The target is a DUF1492 domain-containing protein from Mycolicibacterium, or possibly one domain of it. The site is mostly helical, with some adjoining loop, and mixes charged, polar and hydrophobic side chains.

Target sequence: MNAITSRRNSIGRLDTSNDRRSKLAAARTVEKARAGIDIITSAPPARGSTVIAAREQYLQVLRLRVKYPDDSLTQLAERMGVTKNAYWSLLRRALLHANKIRLKDGR

The binder is a nanobody, and both chains are numbered sequentially, without an antibody scheme.

Starting sequence: QVQLQESGGGLVQPGGSLRLSCAASGSNINLFVMGWYRQAPGKQRELVAAILIGGITDYADSVKGRFTISRDNAKNTVYLQMNSLKPEDTAVYYCTAKSFSDDTRYWGQGTQVTVSS

In silico complex, binder last:
């Protein structure tokens, strides 16, 4: 068994594993975003211009994730006009916001 | 239906500063992701800076620490303060507004920034 063959198989497996892991993470995030939209839109409307603007921004980032499920984070960020890191940060904050609403309503 | 008008471009020496302004009309900028893009001759248009609906700022790596985006909602205006300018910052700078509710993005006409000795 030569080491070249083992290294090629290992590199190939690693590449396939990284791609599958990325696709699974994206699919999971799309489902979380879909649920988050339902939770946020079903909650009573908030008052105040700052609170309304934050809610609309959270919905924007979640709806982009759902509308373009096959897009990379870079492509979604481009659609929103922000960097990849900013898009990801907003997505995480939007999901946390939805989770806070869910826990409050589940009581 | 949003109109964007940039101003403040010009010729400046390396190390100098400029402040770009983007006056918006037709809608309230606090409902948009506002941003600045630039395009140098022969290059693709690139994001420079964005300011999000919460006031969170976002910058391309090439301009961090040198450029500052800000907004004044009362004046319906976005600013780009550009310090420590370099020749590679030479470009046409465009203001943009990206709506939450659709895929529409509005663009200004652009303002030229030239950094040269």
């Amino acid at each position: 068994m030569n080491a070249i063959t083992s290294r090629r198989n290992s590199i190939g497996r690693l590449d396939t594993s990284n791609d599958r892991r990325s696709k699974l993470a994206a699919a999971r995030t799309v489902e979380k975003a879909r649920a988050g939209i339902d939770i946020i839109t079903s909650a009573p409307p908030a008052r105040g211009s700052t609170v309304i603007a934050a809610r609309e921004q959270y919905l924007q980032v979640l709806r982009l994730r759902v509308k373009y499920p096959d897009d990379s984070l870079t492509q979604l960020a481009e659609r929103m006009g922000v960097t990849k890191n900013a898009y990801w940060s907003l997505l995480r904050r939007a999901l946390l916001h939805a989770n806070k609403i869910r826990l409050k309503d589940g009581r | 239906q949003v109109q964007l008008q940039e101003s403040g471009g010009g010729l400046v020496q390396p190390g100098g500063s400029l402040r770009l302004s983007c006056a918006a009309s037709g809608s309230n900028i606090n409902l948009f992701v506002m941003g600045w893009y630039r395009q140098a001759p022969g290059k693709q248009r690139e994001l420079v800076a964005a300011i999000l609906i919460g006031g969170i700022t976002d910058y391309a790596d090439s301009v961090k620490g040198r450029f500052t985006i800000s907004r004044d909602n009362a004046k319906n205006t976005v600013y780009l303060q550009m310090n420590s300018l370099k020749p590679e910052d030479t470009a046409v700078y465009y203001c943009t507004a990206k709506s939450f509710s659709d895929d529409t993005r509005y663009w200004g006409q652009g303002t030229q920034v030239t950094v040269s000795s």

All structures and outcomes here are computed predictions of the interface, and none is measured.

Round 1 makes the mutation D58I in CDR2. Against the target, this form is predicted to perform worse than the incumbent, the starting design. The aspartate hydrogen-bonds to the side chain and backbone of target T83 and rests against A86. Isoleucine cannot make those bonds, which may be why the binder adopts another pose, with I58 against target E56.

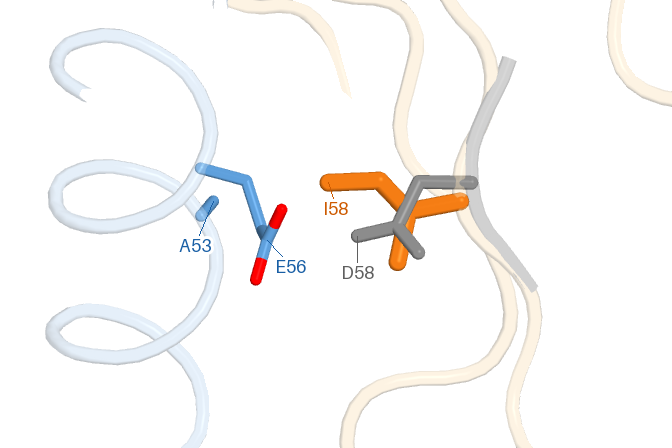
D58I near target A53 and E56, with the old binder laid onto the new pose; close-ups show old side chains gray, new ones orange and target residues blue. Here and below, any dashes link polar atoms that lie close in one sampled model; some don't hold up in repeat predictions, and the text doesn't count them.

Round 2 tries L52R, also in CDR2. On this prediction, it would make binding much weaker. The leucine nestles against target Q57, V82 and L90, while the arginine variant has no reliable placement. A long, charged side chain probably suits this largely hydrophobic patch poorly.

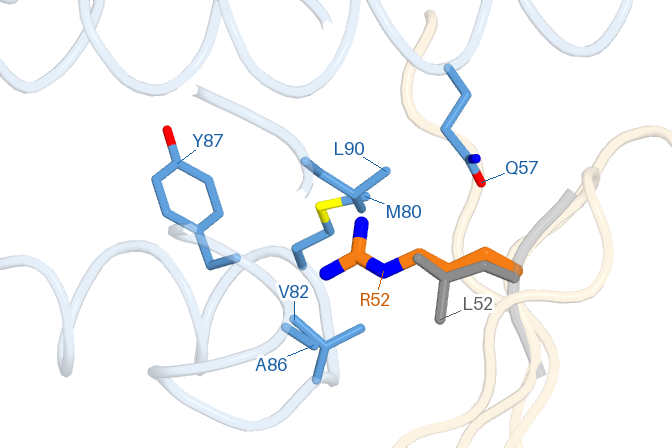
L52R laid onto the earlier pose, near target Q57, V82 and L90.

In round 3, the binder bearing A50L/D58N, both in CDR2, falls far below the incumbent in the prediction. A50 only grazes target G81 and V82, and D58 holds T83; the variant finds no dependable pose. Crowding by leucine or loss of the charge could be responsible.

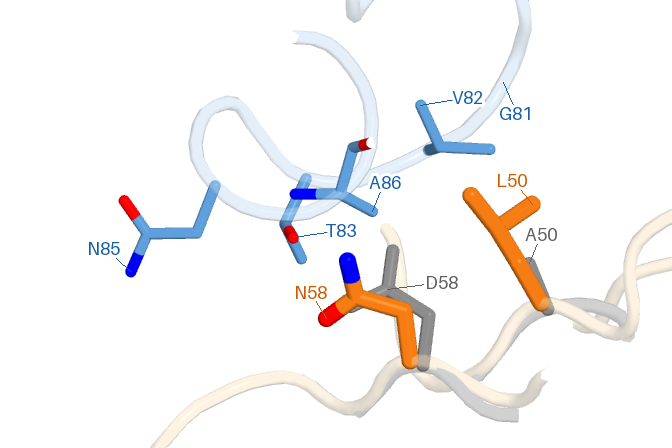
A50L/D58N laid onto the earlier pose, near target G81, V82, T83 and A86.

Round 4 pairs L52I in CDR2 with D103S in CDR3, and this form is predicted to perform far worse. Its pose is uncertain. Isoleucine moves the branch point of the side chain facing target L90, and serine cannot replace D103's salt bridge to target K67, which accompanies a hydrogen bond to Y68. Either change could matter.

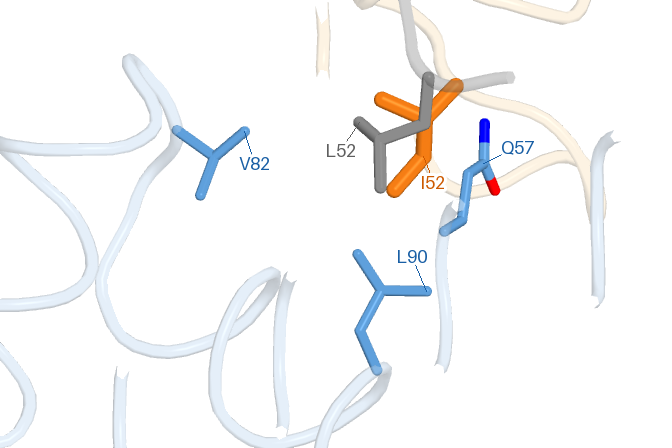
L52I with target Q57, V82 and L90.

Round 5 tests L52Y, which would make predicted binding much weaker. No convincing complex emerges. Taken with the arginine result, this suggests that the patch at target Q57, V82 and L90 accommodates leucine better than larger side chains with polar ends.

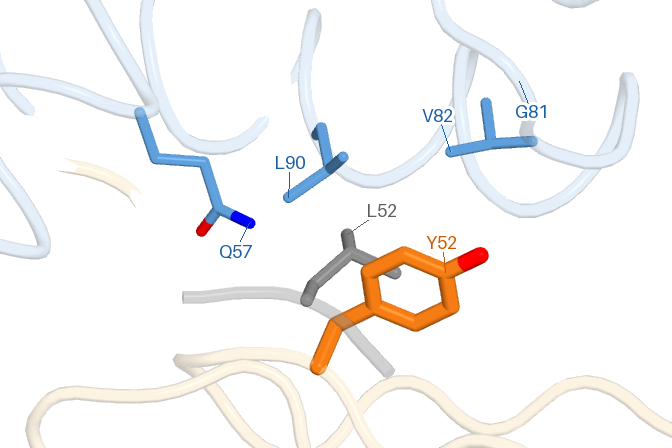
L52Y with target Q57, G81, V82 and L90.

In round 6, the binder bearing I53V/K98S, in CDR2 and CDR3, outperforms the incumbent in the prediction and replaces it. Valine keeps the contact with target A53 but loses isoleucine's packing and backbone hydrogen bond to Q57. Lysine lay against target M80, whereas serine only brushes M80 and G81. These thinner contacts do not explain the gain, and neither mutation can take sole credit.

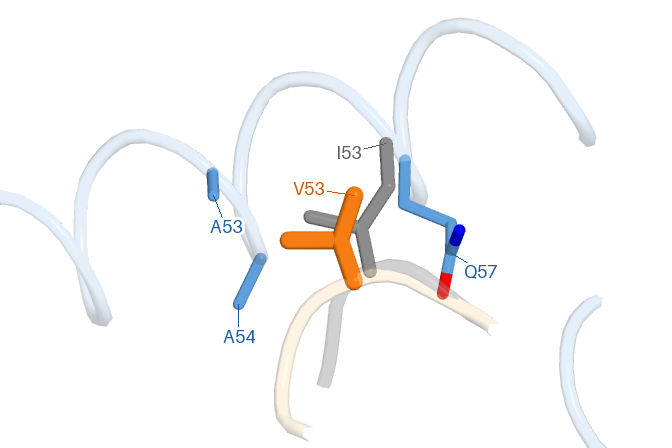
I53V with target A53, A54 and Q57.

Round 7 introduces F100N in CDR3. This form is predicted to perform better and becomes the incumbent. Phenylalanine leaned on target Q60. Asparagine hydrogen-bonds to target E56, R63 and the Q60 backbone while fitting against L59, Q60 and R63. An amide both donates and accepts hydrogen bonds, which plausibly suits a helix face carrying opposite charges. Elsewhere, binder L31 meets target E56 and framework Y37 hydrogen-bonds to target E78, although some contacts with target R79, M80 and V82 disappear.

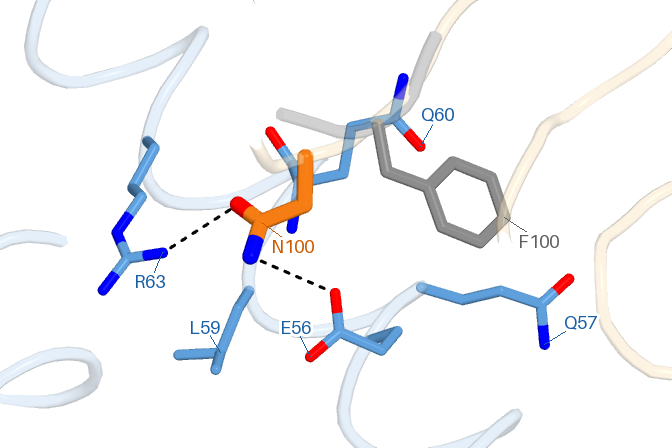
F100N with target E56, L59, Q60 and R63.

Round 8 combines L52V in CDR2 with R105Y in CDR3, and modelled binding is much weaker. Valine retains leucine's contacts with target Q57 and L90. Tyrosine hydrogen-bonds to the backbone of target E78 and G81 but gives up arginine's salt bridge to E78, and binder Y37 also lets go of E78. The lost charge pair is a plausible cause, though it is not isolated.

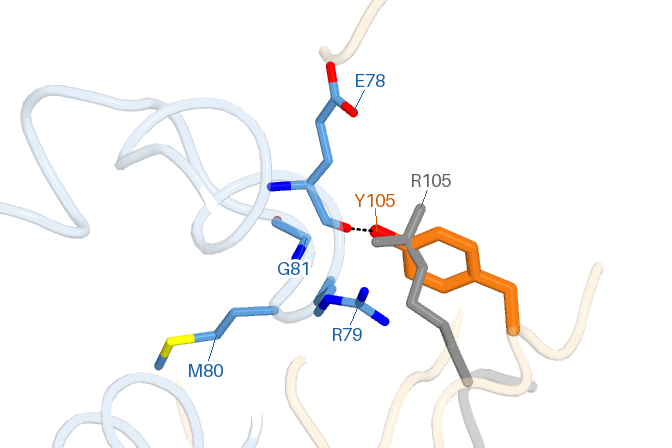
R105Y with target E78, R79, M80 and G81.

In round 9, the binder bearing A50R/S99Q, in CDR2 and CDR3, is predicted to underperform the incumbent by a wide margin. Alanine sits against target V82 and serine skims Q60, but with both enlarged the binder cannot be placed with confidence. Space may be short at one or both positions.

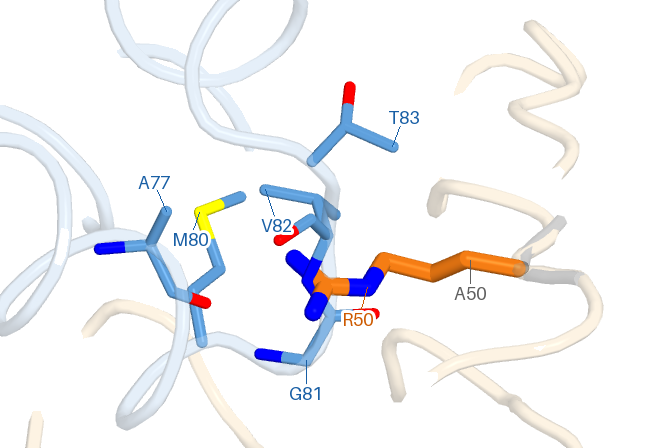
A50R/S99Q, showing position 50 laid onto the earlier pose near target M80, G81, V82 and T83.

Round 10 changes the same positions with A50L/S99K, and this form performs far worse in the prediction. Leucine still touches target V82, but lysine finds no stable partner. The pose shifts, moving binder L31 from target E56 toward S49 and A53 and separating binder Y37 from E78. Added bulk may be displacing the nanobody.

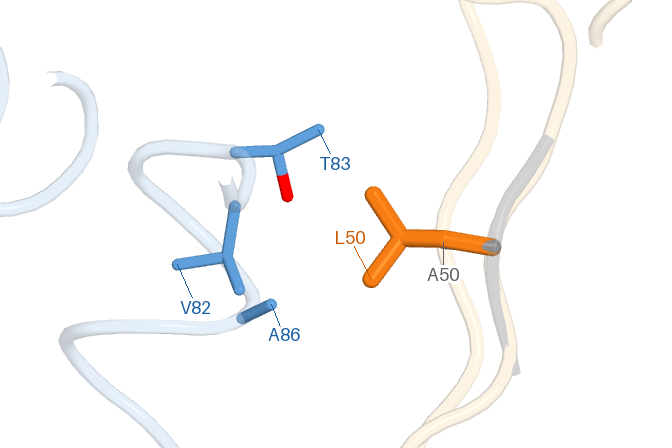
A50L near target V82, T83 and A86, with the old binder laid onto the new pose.

Round 11 makes S99D/N100S in CDR3, which on this prediction would weaken binding greatly. Aspartate, like the serine before it, hardly reaches target Q60. S100 touches Q60 but loses all of asparagine's hydrogen bonds, probably because it is too short. Binder S98 also loses a hydrogen bond it makes in the incumbent to the target M80 backbone.

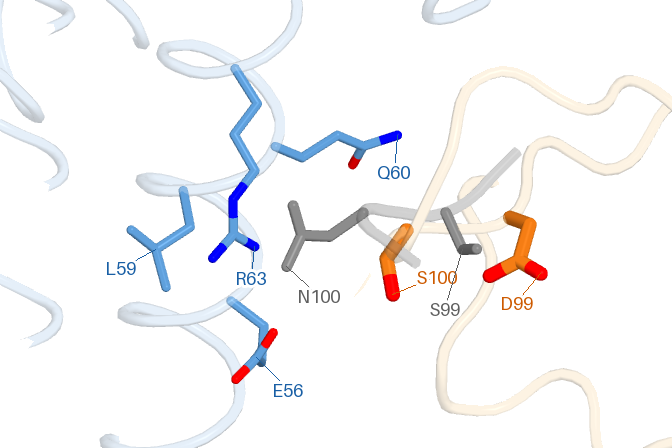
S99D/N100S with target E56, L59, Q60 and R63.

In round 12, the binder bearing L31F/V33T, both in CDR1, trails the incumbent badly in the prediction. Phenylalanine does not keep leucine's contact with target E56, while threonine, like valine, only grazes target Q60 and M80 to V82. Binder Y37 loses target E78 and G81, so the effect seems to spread beyond the mutated loop.

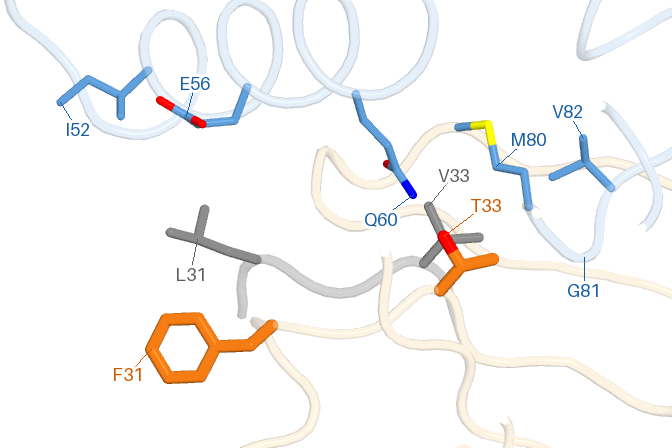
L31F/V33T with target E56, Q60, M80, G81 and V82.

Round 13 joins L31G in CDR1 to D58N in CDR2, and this form is predicted to perform far worse. Asparagine preserves aspartate's contacts with target T83 and A86. Glycine has no side chain to offer target E56, and the bond from binder Y37 to target E78 goes too. The contacts point toward position 31, but the missing charge at 58 may contribute.

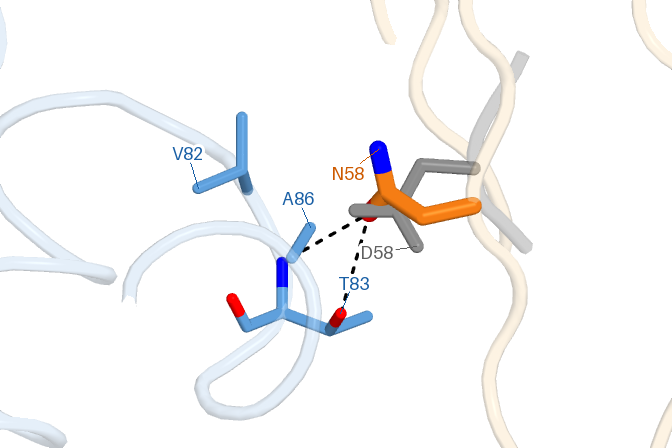
D58N with target V82, T83 and A86.

Round 14 tests D58S alone, and predicted binding is much weaker. Serine still touches target T83 but loses the hydrogen bonds and the contact with A86. Binder L31 and Y37 also release target E56 and E78. Aspartate's reach to T83 may therefore help seat the whole interface.

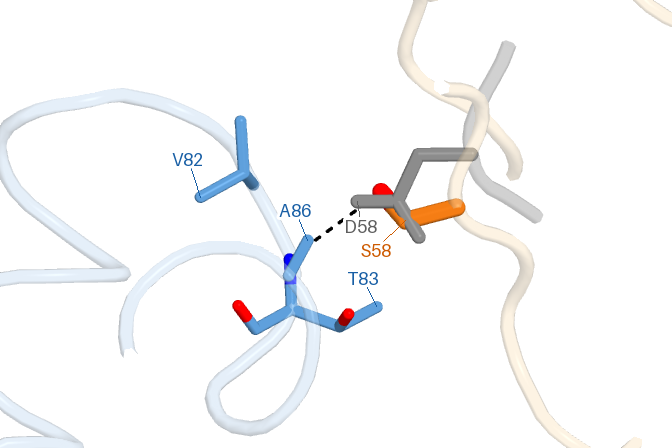
D58S with target V82, T83 and A86.

In round 15, the binder bearing D58T/N100L, in CDR2 and CDR3, is predicted to fall far short of the incumbent. Threonine bonds to the side chain of target T83 but no longer to its backbone. Leucine lies against target Q60 and M80 without asparagine's hydrogen bonds. New hydrophobic contacts with target M80 and V82 apparently do not compensate.

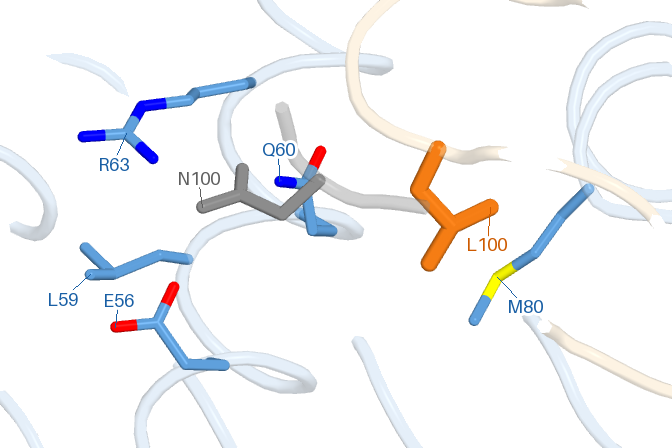
N100L with target E56, L59, Q60, R63 and M80.

Round 16 makes V53I/R105K, in CDR2 and CDR3. This form is predicted to perform better and becomes the incumbent. By this stage V53 has regained the packing and backbone bond to target Q57; isoleucine keeps these and the A53 contact, and also reaches E56. Lysine preserves arginine's salt bridge and backbone bond to target E78, and lies against R79 instead of E78 and G81. Either mutation may supply the gain.

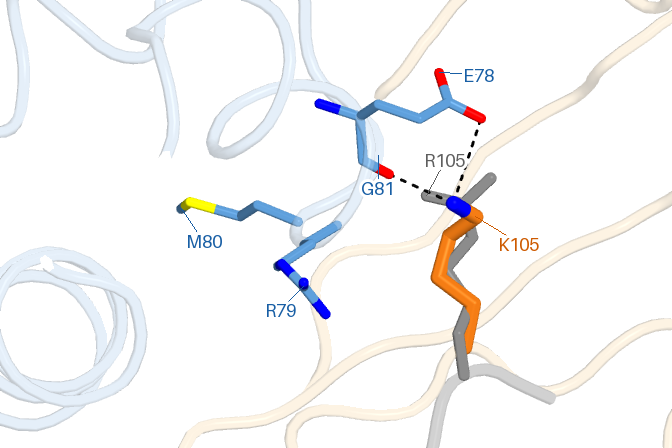
R105K with target E78, R79, M80 and G81.

The best design overall carries K98S/F100N/R105K, with position 53 back at isoleucine. It is predicted to bind far better than the start, with a confidently modelled interface.

Final sequence: QVQLQESGGGLVQPGGSLRLSCAASGSNINLFVMGWYRQAPGKQRELVAAILIGGITDYADSVKGRFTISRDNAKNTVYLQMNSLKPEDTAVYYCTASSNSDDTKYWGQGTQVTVSS

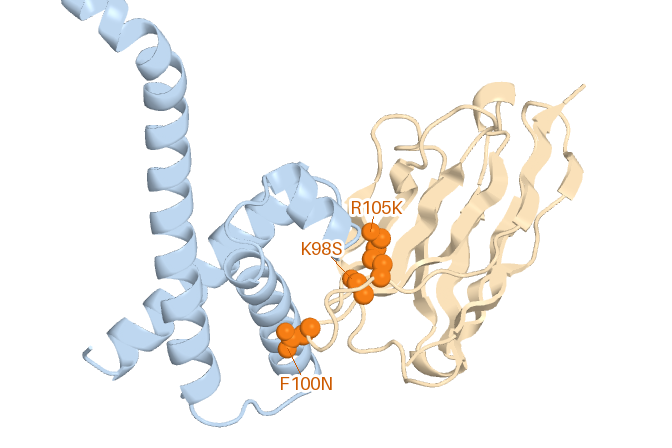
The final complex, with the target pale blue, the binder pale orange and side chains that differ from the start as orange spheres.

For this target, the predictions favor a binder with well-placed polar groups around a modest hydrophobic patch. The clearest preferences, each tested alone, are binder N100 for its hydrogen bonds to target E56, Q60 and R63, binder D58 for its hold on T83, and binder L52 against L90. Less directly, they favor a positive charge at binder 105 beside target E78, aspartate at 103 for target K67 and Y68, and serine at 98 for target Q60 and the M80 backbone. Binder L31 and I53 supply aliphatic contact along target A53 to Q57, while framework Y37 and L47 cover target E78 and G81 to T83.

The predictions disfavor arginine or tyrosine at binder 52, isoleucine or serine at 58, and phenylalanine at 100. On the evidence of paired mutations only, they also argue against enlarging binder 50 or 99, replacing L31, putting serine or leucine at 100, and removing the charge at 103 or 105.